The target was a HEPN domain-containing protein.

Target sequence: MASQRTCDAVIIAGRMSKANEFFDAAGHLGDEMPNAAGDLYVDAGVAASDVICCLRLGVHSNTGNHAEAAALLKRADSGSERHLNTLLNLKNKAAYTHQHLTSAELKRMTRAAQHLVEAARLALASRG

Starting binder sequence: MREKLTKAFSDVLGALEDLADLDKYIKRKGTWSEKDFKFLEMLLVRFSDAKEFFEEVLRAVREEAAQ

Structure prediction before any mutation:
């Protein structure tokens, strides 16, 4: 099974829009629903990673395969990979422990997602 | 294979858990704000993405079984 997909301008624009929308929504109810907000931050980061990979490599990983997404991002922009790993690691921890993300953990996710969304935005702007 | 299916199920179930949490929050609060509607909208996008991934995994697993 192919782990990567090709990109076009429609896919890139859609992923950038998703990244922005996921990030904004996650901030609305973070204190009220930290685990759901964390999930939306992960989705924002994955969408942003897809934009970066599309622009730098011409491909992106399958959306639901986060481990492959992180490996591909490392090839596209090694400085961004750690932010995606932060998101994925904290999501896995929260799911595994049946614990709510703490405020500090959610803040770390917010900052990691923010870095990825900004990196994607800058990469897209530099193509223009 | 079995790991891919396990991941696909986990993703869909996780998306449903987030929707269930929002439902409980709204029932306790008693009203919907515009921010709540936007939050729901994005949870539904997340669910749709999980479903799409599941469909891709199912297709791939069926192709492998047919060989």

All structures and effects on binding described here were computed, not measured.

The first variant changed Met42 to Lys in the binder's second helix, where the methionine lay against target Glu21, Phe22, Ala25 and Leu40. The substitution greatly weakened the predicted interaction. No reliable pose emerged, probably because a charge was poorly tolerated in this largely nonpolar patch.

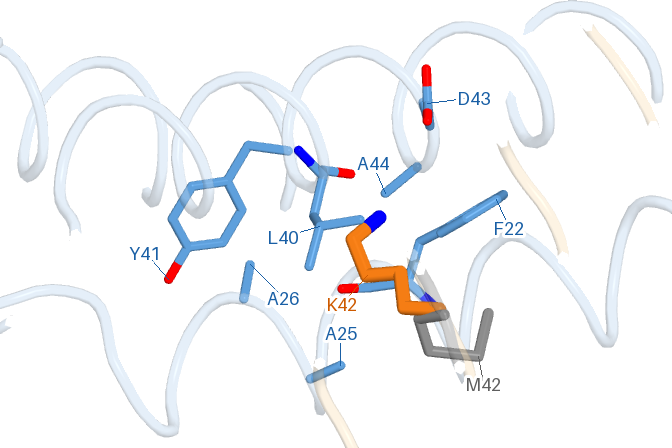
Met42 to Lys near target Phe22, Ala25 and Leu40, with the old side chain gray, the new one orange and target residues blue. Each close-up shows one of several predicted models, with close polar atoms joined by dashes; the text goes by what most predictions agree on, which may be fewer bonds.

Asp49 to Gln replaced a second-helix residue that formed a salt bridge with target Lys18. Compared with the starting design, this binder showed a large loss of predicted affinity. It could not be placed with confidence, suggesting that the neutral amide gave up the charge pair without supplying anything in return.

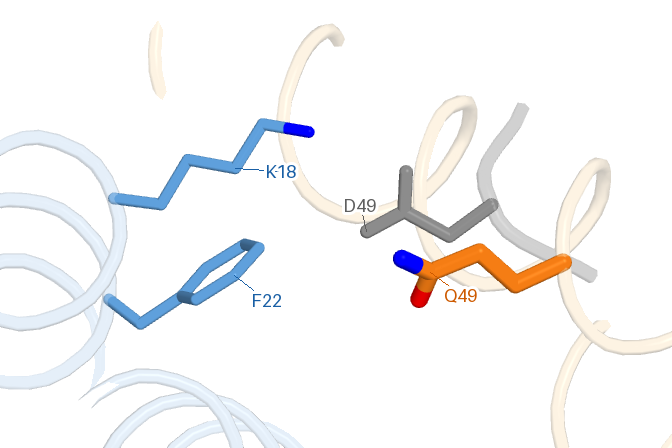
Asp49 to Gln beside target Lys18 and Phe22.

Asp11 to Leu was paired with Phe39 to Tyr. Asp11, in the first helix, had no lasting target contact, while Phe39, in the second, nestled among target Ala25, Leu29, Met33, Ala36 and Leu40. Per the model, binding moved sharply downward. No dependable pose remained; burying a hydroxyl may have been costly, though neither substitution was tested alone.

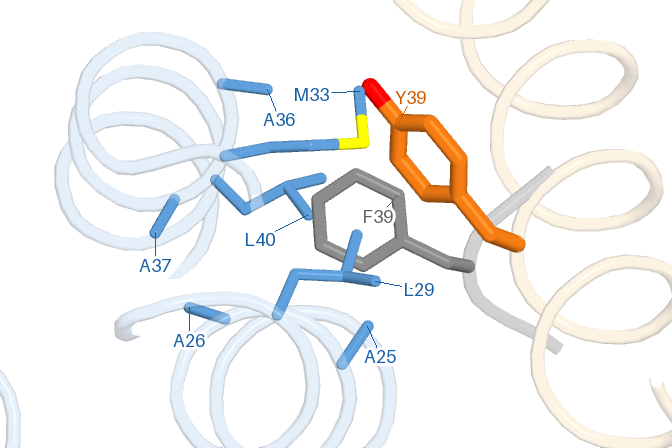
Phe39 to Tyr among target Ala25, Leu29, Met33 and Leu40.

Phe39 to Trp changed only the residue facing that hydrophobic patch. With this substitution, the modelled interaction was severely undermined. The binder found no convincing placement, perhaps because the larger indole did not fit.

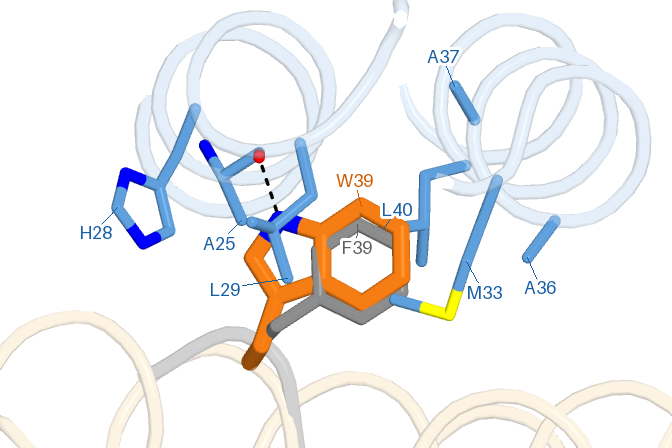
Phe39 to Trp among target His28, Leu29, Met33 and Leu40.

Phe39 to Pro came with Arg46 to His, replacing both the ring in that patch and a second-helix arginine that formed salt bridges with target Asp39 and Asp43. Of the two designs, the starting one was by far the better predicted binder. Pro39 touched only target Leu29, which binder Tyr25 no longer reached. His46 met both aspartates and hydrogen-bonded to Asp43, but made no salt bridges. Lost charge pairing and proline's disruption of the helix could both have contributed.

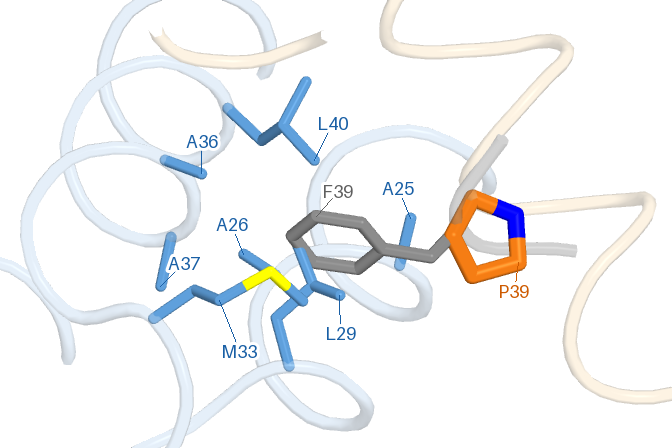
Phe39 to Pro near target Ala25, Leu29 and Met33.

Lys7 to Glu reversed a first-helix charge that only grazed target Gly64 and His66. The variant was expected to roughly equal the starting design in binding, and was not kept. Glu7 made no consistent contact, so the position seemed peripheral.

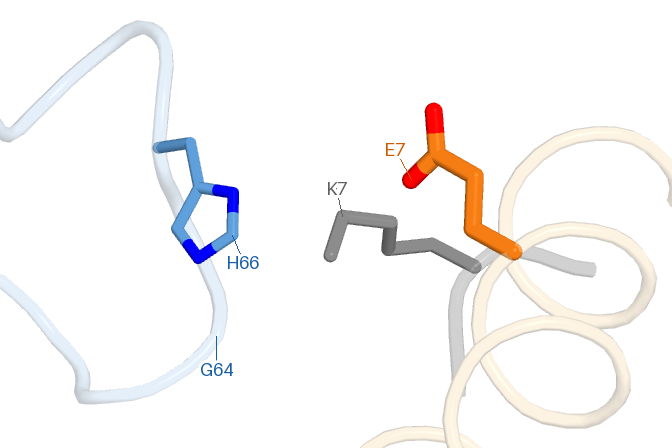
Lys7 to Glu near target Gly64 and His66.

Asp49 to Trp and Phe53 to Ser altered the second-helix partners of target Lys18 and loop residue Gly64, respectively. Together they left the predicted interaction about as it was, and neither was retained. Trp49 rested against target Lys18, Phe22 and Thr63, binder Val45 also reached Lys18, and Ser53 only brushed Gly64. The new packing may have offset the lost salt bridge and phenyl ring.

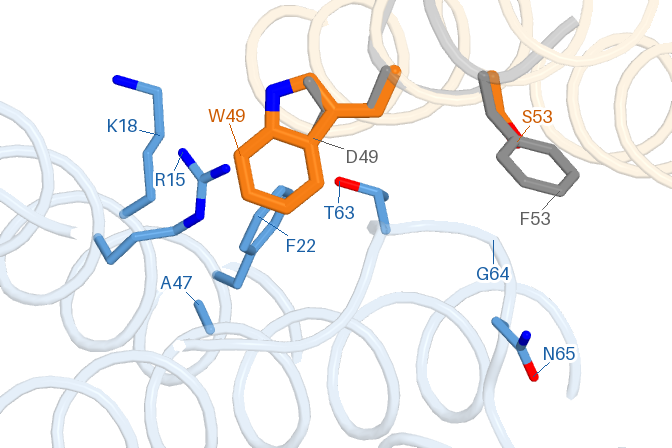
Asp49 to Trp and Phe53 to Ser with target Lys18, Phe22, Thr63 and Gly64.

Asp21 to Ile and Tyr25 to Asn were combined in the first helix, where Asp21 had touched target Met33 and Tyr25 had covered target Leu29 and Glu32. Against the starting design, the variant showed a steep drop in computed affinity. Its pose was uncertain. Removing the tyrosine's broad surface was a plausible cause, but could not be separated from the other change.

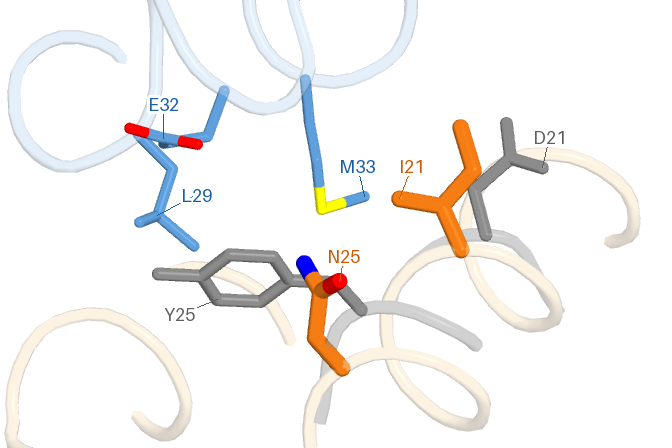
Asp21 to Ile and Tyr25 to Asn near target Leu29, Glu32 and Met33.

Leu22 to Phe enlarged a first-helix side chain that leaned on target Met33. Modelled binding moved upward, and this variant became the best design so far. Binder Phe22 spanned target Leu29 and Met33, while binder Phe39 gained contact with target Ala37 and binder Phe53 with target Asn62. The ring probably covered the hydrophobic patch more fully than leucine had.

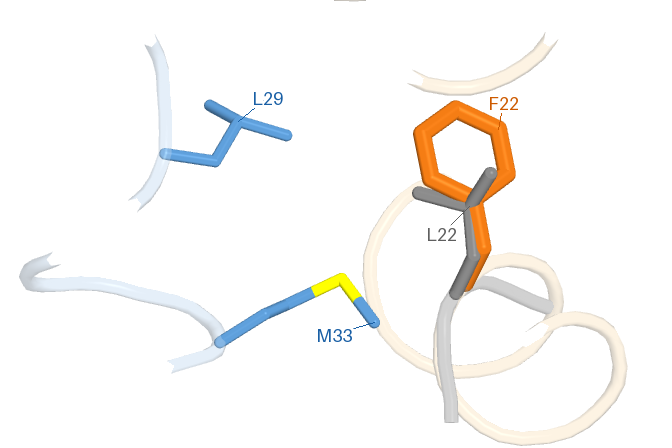
Leu22 to Phe beside target Leu29 and Met33.

On that background, Phe39 to Gln replaced the ring surrounded by target Ala25, Leu29, Met33, Ala36, Ala37 and Leu40. The change badly undermined the predicted interaction. No trustworthy pose resulted, and the amide likely lacked hydrogen-bond partners among these nonpolar side chains.

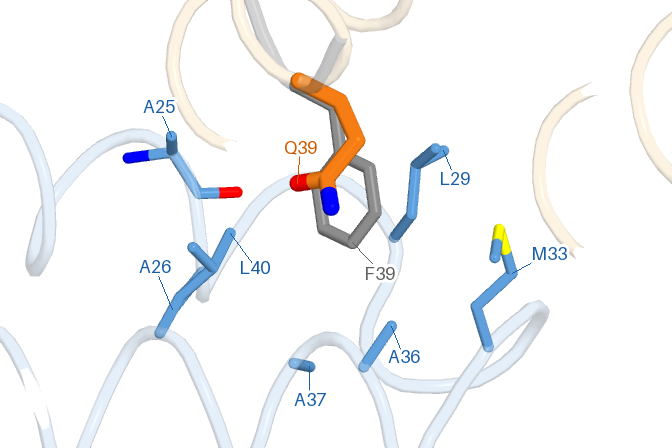
Phe39 to Gln among target Leu29, Met33, Ala37 and Leu40.

Phe39 to Ile and Arg46 to Tyr altered the contacts with the same patch and with target Asp39 and Asp43. Between this variant and the best design so far, the latter was the better predicted binder. Ile39 reached only target Leu29. Tyr46 lay against both aspartates and hydrogen-bonded to target Asp39 and Lys91, without the salt bridges. Binder Lys7 and Asp11 gained polar links to target His66 and Lys91, but binder Phe22 and Tyr25 lost target Leu29, and binder Asp49 approached the like-charged target Asp43. The losses apparently outweighed the gains.

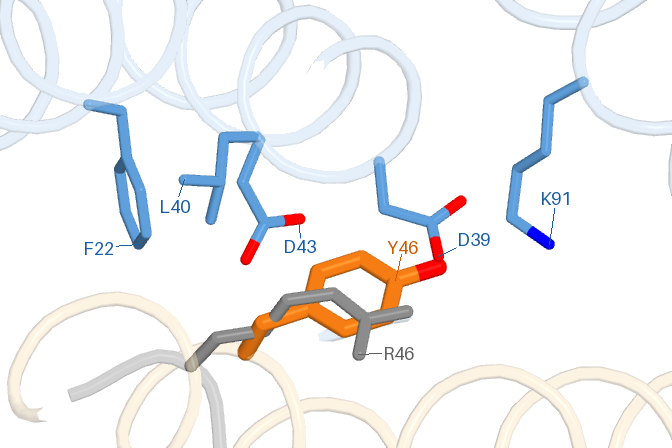
Arg46 to Tyr near target Asp39, Asp43 and Lys91.

Lys4 to Tyr changed a first-helix residue that scarcely reached target Met1. The variant was expected to bind about as well as the best design so far, and was set aside. Tyr4 settled against Met1, as did binder Phe53 and Ala60, but contacts with target Ala37 and Asn62 disappeared. Packing against a possibly mobile chain end may have been worth little.

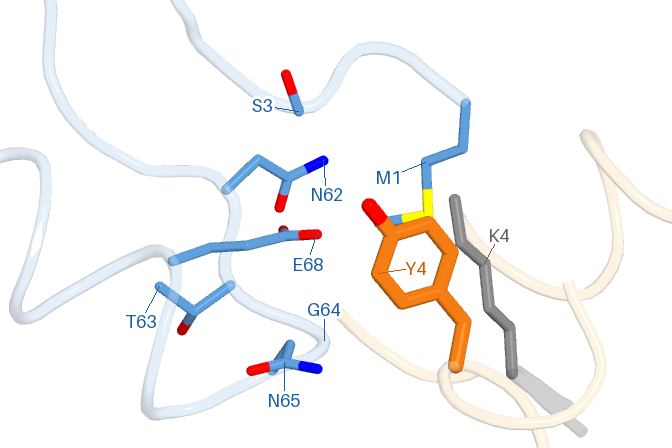
Lys4 to Tyr near target Met1, Asn62 and Gly64.

Lys4 to Val was combined with Lys35 to Glu; the first lysine had skimmed target Met1, and the other, in the second helix, rested on target His28. The pair markedly weakened the computed interaction. Val4 had no stable partner and Glu35 still met His28, while binder Phe22 lost target Leu29 and binder Phe53 lost target Asn62. Added negative charge facing an acidic target may have hurt, but the contacts did not explain so large a drop.

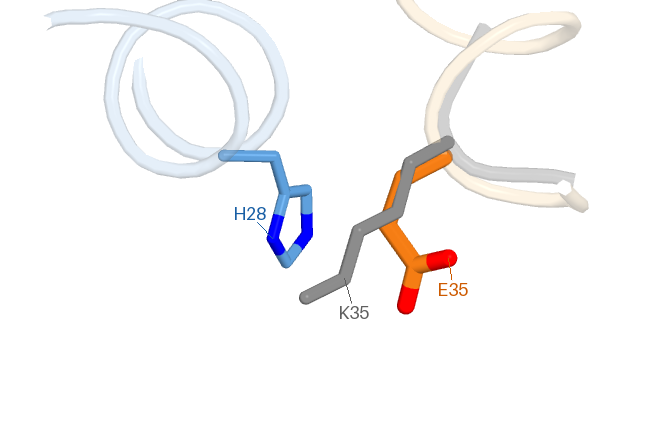
Lys35 to Glu beside target His28.

Binder Phe22 to Trp and Glu56 to Asn changed the ring over target Leu29 and Met33 and the second-helix salt bridge to target Arg5. Compared with the best design so far, the variant showed essentially no change in predicted affinity, and was not adopted. Trp22 kept only Met33, and Asn56 held no steady contact. The bridge seemed dispensable, unless the larger ring masked its loss.

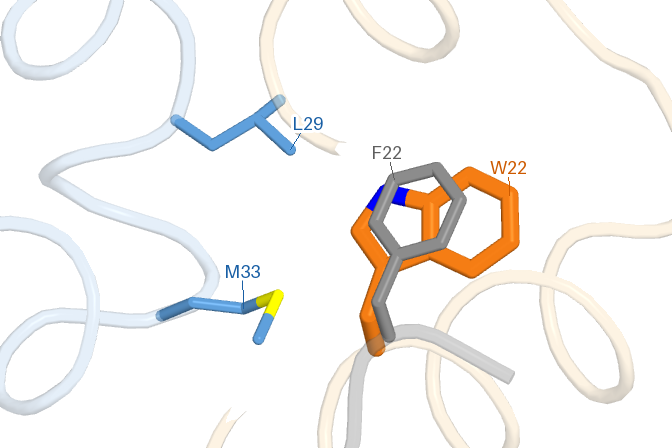
Binder Phe22 to Trp beside target Leu29 and Met33.

Phe39 to Ala and Phe53 to Tyr replaced the rings that faced the target's hydrophobic patch and Gly64, respectively. Per the model, binding rose, and both substitutions joined Phe22 in the best design so far. Ala39 touched only target Leu29, whereas Tyr53 lay along target Asn62, Gly64 and Asn65. Binder Asp36 gained a hydrogen bond to target His28, although binder Met42 lost target Leu40 and binder Glu41 neared the like-charged target Glu21. A small, helix-favoring alanine may have let the binder settle differently while tyrosine covered more of the loop, but neither could be credited alone.

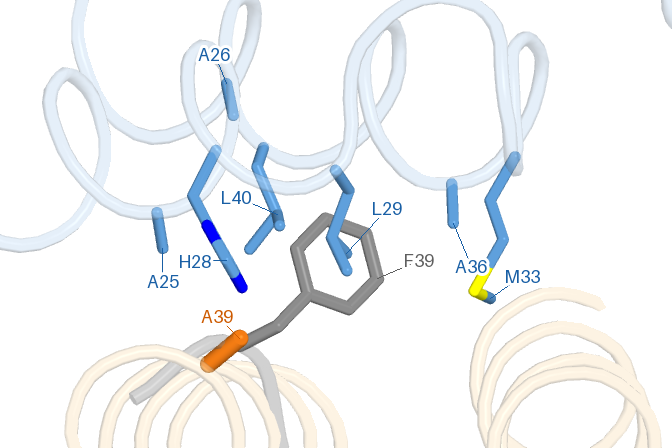
Phe39 to Ala near target Ala25, His28, Leu29 and Met33.

Tyr25 to Lys replaced a first-helix ring that now stretched across target Leu29, Glu32 and Met33. Through this change the modelled interaction was undermined, so tyrosine stayed. Lys25 retained only Met33. Binder Leu43 and Arg46 picked up target Leu29 and Leu40, respectively, but this apparently did not make up for the lost aromatic cover.

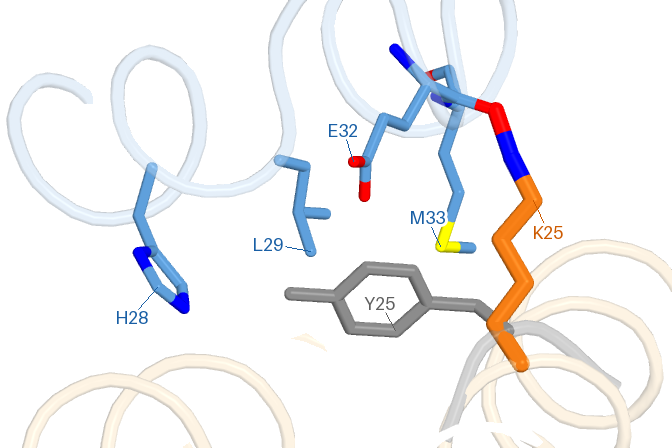
Tyr25 to Lys near target Leu29, Glu32 and Met33.

The best design overall carried Leu22 to Phe, Phe39 to Ala and Phe53 to Tyr. It had a confidently modelled interface and was predicted to bind far better than the start.

Final binder sequence: MREKLTKAFSDVLGALEDLADFDKYIKRKGTWSEKDFKALEMLLVRFSDAKEYFEEVLRAVREEAAQ

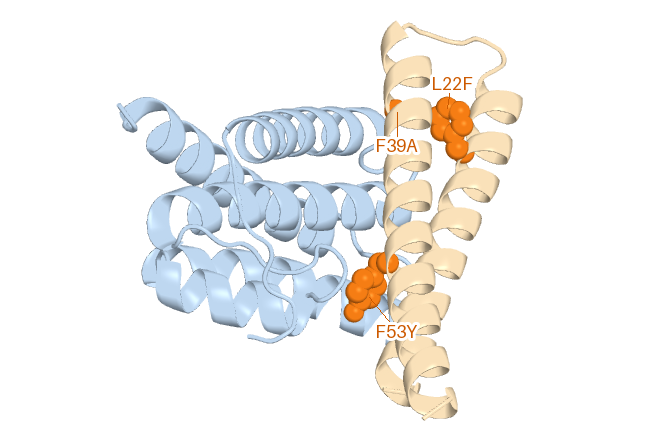
The final complex, with the target pale blue, the binder pale orange and side chains that differ from the start as orange spheres.

Taken together, the predictions favored aromatic side chains at binder positions 22 and 25 over target Leu29 and Met33, and a nonpolar methionine at 42 against target Phe22 and Ala25. Alanine at 39 was favored in combination with tyrosine at 53 along the target's Asn62 to Asn65 loop. The preferred design also kept Arg46 between target Asp39 and Asp43, and Lys35 on target His28, though neither was varied alone. Position 49 appeared to need either an acid for target Lys18 or broad packing in its place, while positions 4, 7 and 56 seemed more forgiving. The predictions disfavored lysine at 25 or 42, glutamine at 49, and polar or oversized side chains at 39.